The target is a flowering-plant 3-oxoacyl-[acyl-carrier-protein] reductase.

Target sequence: MDKRWSLQGTTALVTGGGSGIGYAIVEELAGFGAKIHVCDISETLLNKSLSEWEKKGFKVSGSVCDVTSRPERETLMQTISSLFNGKLDIFVNNVGGGRPKPTTEYDADDFDFHIATNLEPAFHFCQLSHPLLKASGYGSIVFISSVAGVVSFECGSIYSLAKGALNQLARNLACEWAKDGIRANAVAPNAIKTPLSQPYLDDVSFKEELFGRTPLGRAGEPNEVASLVVFLSLPAASYITGQTICVDGGLTVNGFSYHPHA

Starting binder: MSRLSPDERKLRELLRNAIRFFDALIEYPEEADWFSSLYFYHKEQRYRELRRRFRRQRVSPEGRRMMREMEEVLRELRRLMER

Folding the sequences together gives this model.
Amino acid sequence: MDKRWSLQGTTALVTGGGSGIGYAIVEELAGFGAKIHVCDISETLLNKSLSEWEKKGFKVSGSVCDVTSRPERETLMQTISSLFNGKLDIFVNNVGGGRPKPTTEYDADDFDFHIATNLEPAFHFCQLSHPLLKASGYGSIVFISSVAGVVSFECGSIYSLAKGALNQLARNLACEWAKDGIRANAVAPNAIKTPLSQPYLDDVSFKEELFGRTPLGRAGEPNEVASLVVFLSLPAASYITGQTICVDGGLTVNGFSYHPHA
Amino acid sequence: MSRLSPDERKLRELLRNAIRFFDALIEYPEEADWFSSLYFYHKEQRYRELRRRFRRQRVSPEGRRMMREMEEVLRELRRLMER
Repeated sequence: MDKRWSLQGTTALVTGGGSGIGYAIVEELAGFGAKIHVCDISETLLNKSLSEWEKKGFKVSGSVCDVTSRPERETLMQTISSLFNGKLDIFVNNVGGGRPKPTTEYDADDFDFHIATNLEPAFHFCQLSHPLLKASGYGSIVFISSVAGVVSFECGSIYSLAKGALNQLARNLACEWAKDGIRANAVAPNAIKTPLSQPYLDDVSFKEELFGRTPLGRAGEPNEVASLVVFLSLPAASYITGQTICVDGGLTVNGFSYHPHA
Repeated sequence: MSRLSPDERKLRELLRNAIRFFDALIEYPEEADWFSSLYFYHKEQRYRELRRRFRRQRVSPEGRRMMREMEEVLRELRRLMER
């Protein structure tokens, strides 16, 4: 039982691990015993985070990496291969961002931005990491998707397409790479509480629009997402593959907004 | 207290919330994500709606000052969020 609920002796790569959800994922993985390599585009943020994790006794190393750069993705994976002796147990794809607009207002640069940030890196990292994940014998991929890839927010179509594509990629790789011992899943969060989120959580009209259809009525905590990511990476999750699992306070299963005589 | 029209009071509240968000983004730029970008989008849309309404009605001198300040805040927010 303890070995099924432990990541001791495992190695992980987390992209965008210097802040927010990524930071929480690193802490949860390390708390279960994983040795982790993190990348982030911000050297300052990465160095601060690495210092904090060292003080906690976590085994975390890091690289500065712009995931939108194909050569930098290739360099990162060469570093991973060297660092972890040709094997990688866990890959968490977490980097993402978006520019909300009505569909008719997007231009080609907006489209290219979302593909280059949210989709192409995830796909290419999977290609590069496949031999390392196969060598593990028990490889696990987790894509950080979004509720925006499952339901609509009446804007942001390109972001939603990219996140929906990650959900489909998890399904495809789950089927294709099962023979290699690799599982692939997507985690789709709703809004997650951060210091930056407090202004919009205090804006009653925005809070009501965002959480009025969320049965739990609140933003999630970063560790509420990280807990699922860790679970999907555990041997205890060995029969879970190809899934998109929402961590969303019930948002995506609430199909009717009851407003009697409002 | 205030003699602002209902729409000018909405503008005042919108401006206050945008400034709070701007200050938070300055302090925590690394925490920007899709939902923070969505909040910014929401503020832009609400301001555009008010701006259209002001074109067909008289706006007080204070209302005009708030509009100029709101446009500057939104411009600075876009600069920060687009790198």

All structures and effects described here come from computer predictions, not from measurements.

## Design 1: E31L and F35S

Problem: What happens when the starting binder receives E31L in a loop and F35S in helix 2?

Solution: Predicted affinity is essentially unchanged, so the start remains the incumbent. L31 keeps the glutamate's contacts with target P195 and L196, exchanging T194 for S19. The small S35 gives up the phenylalanine's site among target F153, N190, A191 and L210 and meets Y200 instead. Gains and losses may cancel.

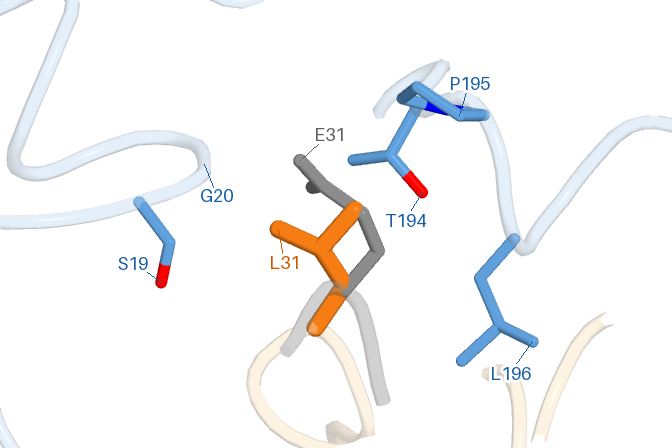
E31L near target S19, T194, P195 and L196, with the old side chain gray, the new one orange and target residues blue. The close-ups each come from a single predicted structure, whose polar contacts are dashed; the text counts only contacts that most of the models share.

## Design 2: S37V

Problem: How does S37V, in helix 2, affect the binder?

Solution: Computed binding holds steady, and the incumbent stays. Both serine and valine rest against target P100, so extra hydrophobic bulk here seems to add little.

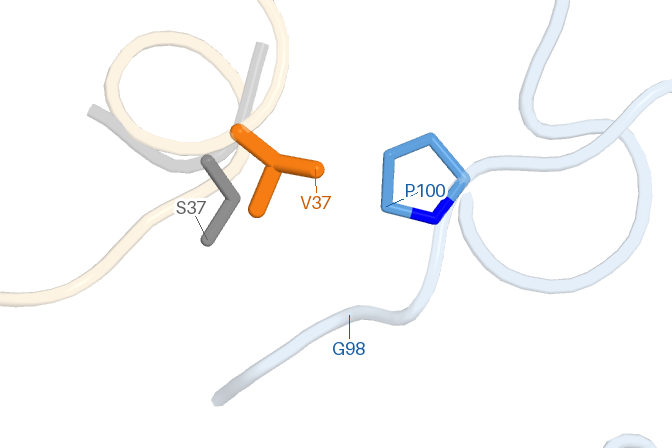
S37V beside target G98 and P100.

## Design 3: M81L

Problem: What does M81L do near the end of helix 3?

Solution: The modelled interaction gets stronger, making this the incumbent. Neither side chain touches the target consistently, so the effect is presumably indirect. Binder E82 now meets target R99, and binder S37 hydrogen-bonds to the backbone of target G98, although that bond also appears in design 1 without a net gain.

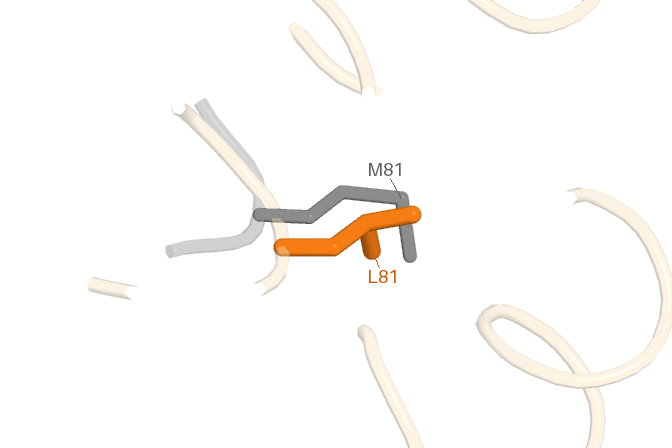
M81L, with no target residue close enough to draw.

## Design 4: Y28H

Problem: Does the loop substitution Y28H alter predicted binding?

Solution: Hardly at all, and the incumbent keeps its place. Histidine lies against target P195 just as tyrosine does, suggesting that either flat ring can cover the proline.

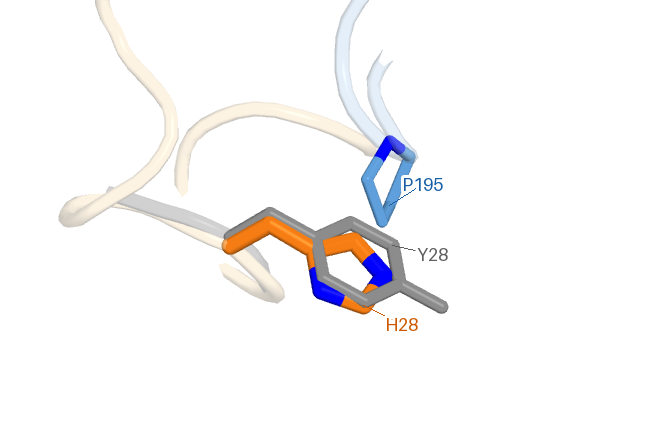
Y28H next to target P195.

## Design 5: S36P and Y39W

Problem: How does helix 2 respond to S36P together with Y39W?

Solution: Predicted affinity falls sharply, and both are discarded. P36 presses against target L196 and Y200, which serine only grazes. W39 retains the tyrosine's contacts with target Y200, D203 and F206 and adds P199. However, binder N17 loses its hydrogen bond to target D203, and binder E30 approaches the similarly charged target D40. Proline may distort the helix, or the larger ring may shift the binder.

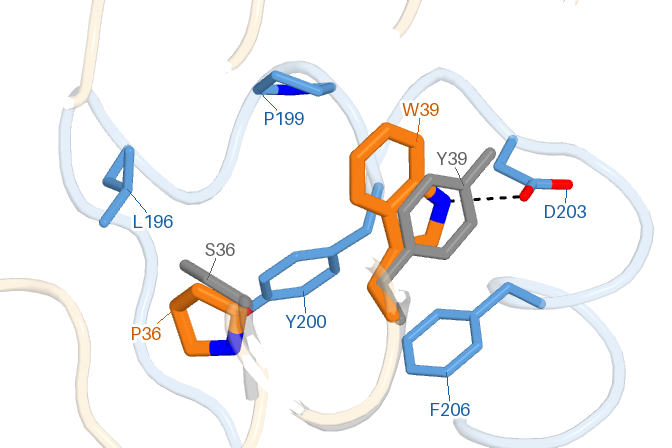
Y39W and S36P with target L196, P199, Y200, D203 and F206.

## Design 6: Y41R

Problem: What follows from Y41R in helix 2?

Solution: Computed binding goes down, so Y41 stays. Its ring lies across target P100, K101, P102 and C155, whereas arginine merely brushes the first three. Binder R48 also loses its salt bridge to target E105. A flexible, charged chain probably suits this proline-rich surface less well than a broad ring.

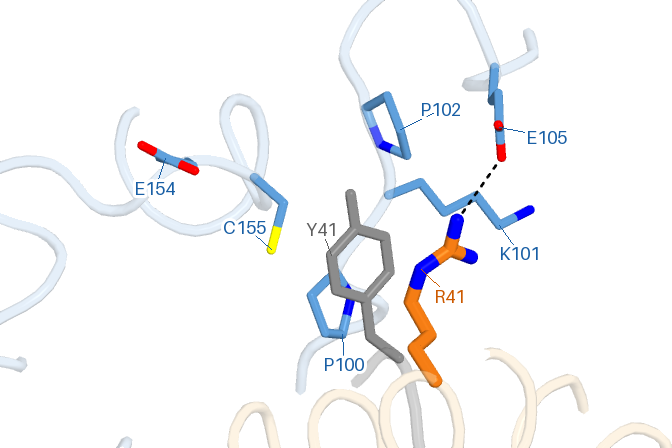
Y41R facing target P100, K101, P102, E105 and C155.

## Design 7: S37R and L38H

Problem: What is the effect of the adjacent helix 2 substitutions S37R and L38H?

Solution: The pair is predicted to diminish binding and is dropped. R37 preserves the serine's contacts with target G98 and P100, while H38 keeps the leucine's contact with F153 and adds C155. Binder E82 leaves target R99, but the contacts do not clearly explain the decline or single out either substitution.

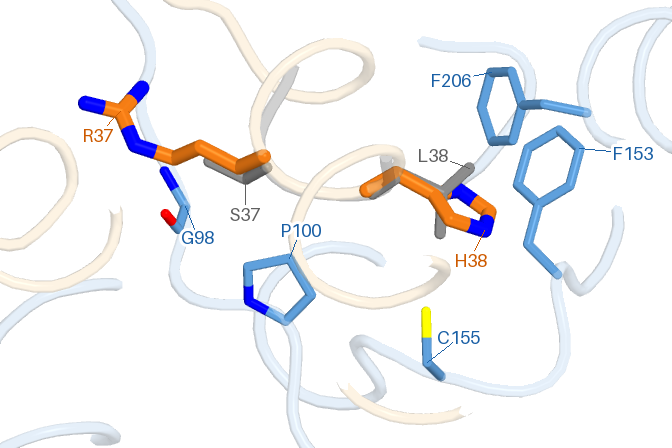
S37R and L38H among target G98, P100, F153, C155 and F206.

## Design 8: F35W

Problem: How does the binder fare with F35W in helix 2?

Solution: The modelled interaction stays about level, leaving the incumbent in place. Tryptophan keeps the phenylalanine's target partners and also reaches V147, while binder S37 loses its hydrogen bond to target G98. The site appears to accept a larger ring without rewarding it.

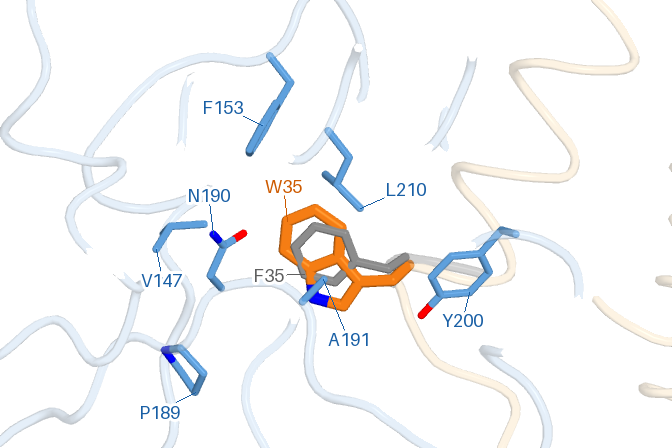
F35W with target V147, F153, N190, A191 and L210.

## Design 9: A24G and L25P

Problem: What do A24G and L25P do in helix 1?

Solution: Computed binding drops steeply, and the incumbent stands. There, binder A24 touches target P199 and binder L25 touches target L196. The variant cannot be placed reliably, so its contacts are unknown. Glycine and proline both tend to destabilize helices and may disrupt this hydrophobic face.

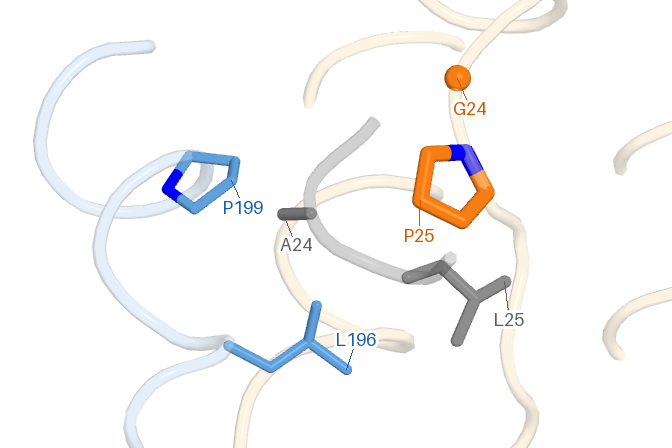
A24G and L25P, overlaid on the incumbent's pose, near target L196 and P199.

## Design 10: R64E

Problem: Does the charge reversal R64E in helix 3 matter?

Solution: Predicted affinity barely moves, and R64 is retained. Neither residue makes lasting contact with the target, which probably explains the indifference.

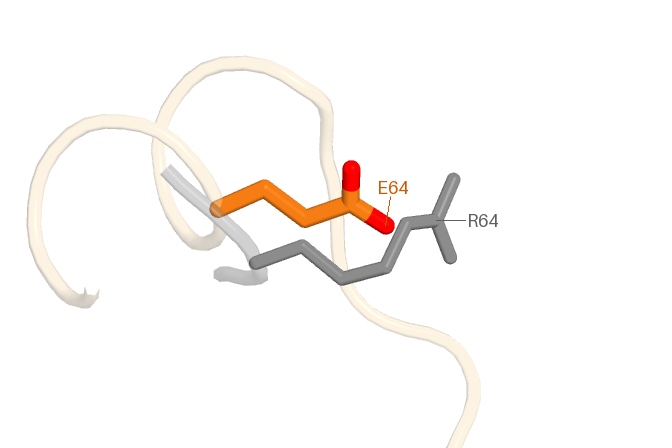
R64E, with no target residue within drawing range.

## Design 11: R20Y and D33V

Problem: What comes of combining R20Y in helix 1 with D33V in the loop?

Solution: The modelled interaction gets much weaker, so neither is kept. Y20 touches target P199 and hydrogen-bonds to D202, but cannot reproduce the arginine's salt bridge with that aspartate. Binder D33 only skims target Y200, and V33 has no stable partner. The lost charge pair is a plausible cause, though valine might also disturb the loop.

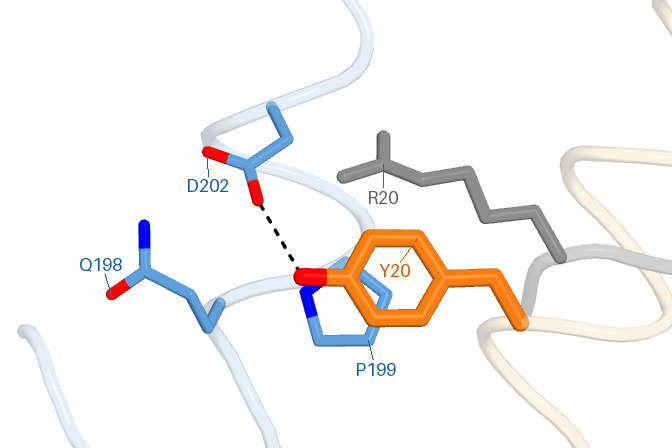
R20Y beside target Q198, P199 and D202.

## Design 12: E30D and F35T

Problem: How do E30D in the loop and F35T in helix 2 perform together?

Solution: Predicted affinity rises, and this becomes the incumbent. The shorter D30 keeps contact with target L45 and adds a hydrogen bond to S42. T35 retains target A191 and exchanges the phenylalanine's other partners for Y200, while binder L38 gains contact with target P100. The new hydrogen bond may help, but neither substitution is tested alone.

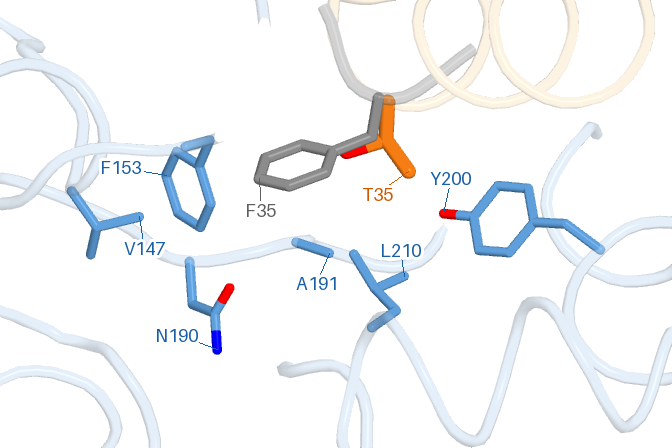
F35T among target F153, N190, A191, Y200 and L210.

## Design 13: L38E

Problem: What does L38E do in helix 2?

Solution: It is predicted to diminish binding greatly, so L38 stays. Leucine sits against target P100, whereas glutamate touches F206 instead. Binder F21 also loses target P199, and binder D30 leaves target L45 and nears the negative D40. A charge is probably costly in these nonpolar surroundings, consistent with the decline when polar H38 appears in design 7.

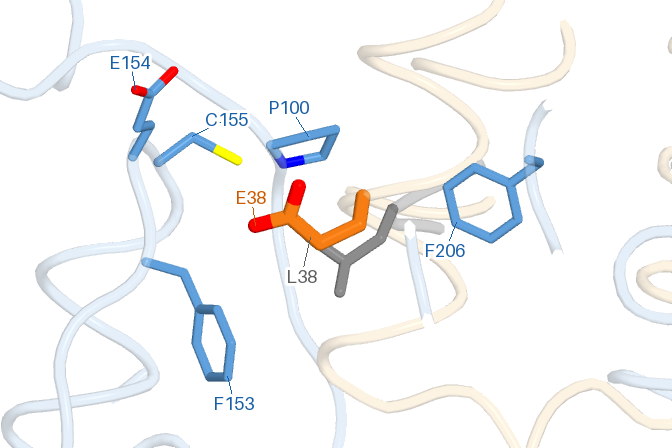
L38E with target P100, F153, E154, C155 and F206.

## Design 14: Y28H and K43L

Problem: What happens when Y28H in the loop joins K43L in helix 2?

Solution: Computed binding goes up, and both are adopted. H28 matches the tyrosine's contacts with target P195 and L196. L43 surrenders the lysine's salt bridge to target D203 and scarcely reaches it, while binder T35 and L38 gain contacts with target L210 and F206, respectively. Y28H alone is neutral in design 4, which points toward K43L, although the background differs. Helix 2 may settle more snugly.

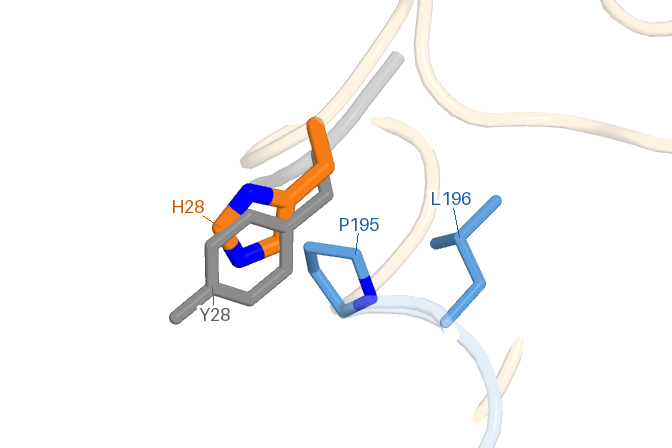
Y28H against target P195 and L196.

## What the target wants

Design 14 is the best overall, with a confidently modelled interface and predicted binding far above the start. It carries Y28H, E30D, F35T, K43L and M81L.

Final binder: MSRLSPDERKLRELLRNAIRFFDALIEHPDEADWTSSLYFYHLEQRYRELRRRFRRQRVSPEGRRMMREMEEVLRELRRLLER

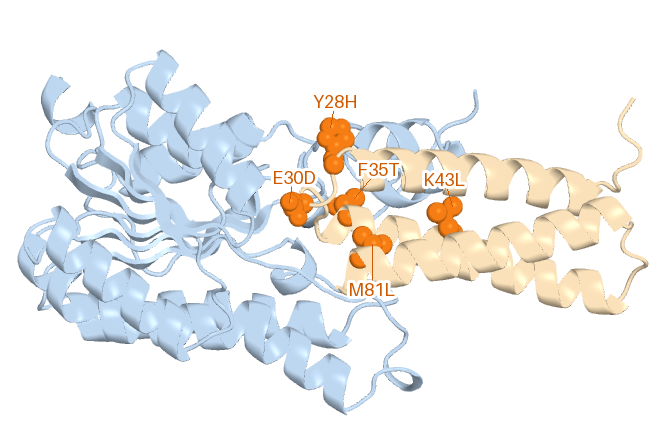
The final complex, with the target pale blue, the binder pale orange and side chains that differ from the start as orange spheres.

The predictions favor nonpolar contact with two proline-rich target patches. Binder F21, A24, L25 and a ring at 28 cover target P195, L196 and P199. Binder W34, L38 and Y41 gather around target P100, with Y41 extending to P102. Between the patches, binder Y39 meets target Y200 and F206, and position 35 needs no aromatic ring.

The favored polar contacts pair binder R20 with target D202, N17 and Y39 with D203, D30 with S42, S37 with the G98 backbone, R46 with E209, and R48 with E105. Most are not tested individually, and the salt bridge from binder position 43 appears dispensable.

The predictions argue against glutamate at binder position 38 and arginine at 41. Less certainly, because these substitutions come in pairs, they also discourage replacing R20 or putting proline or glycine into the contacting helices.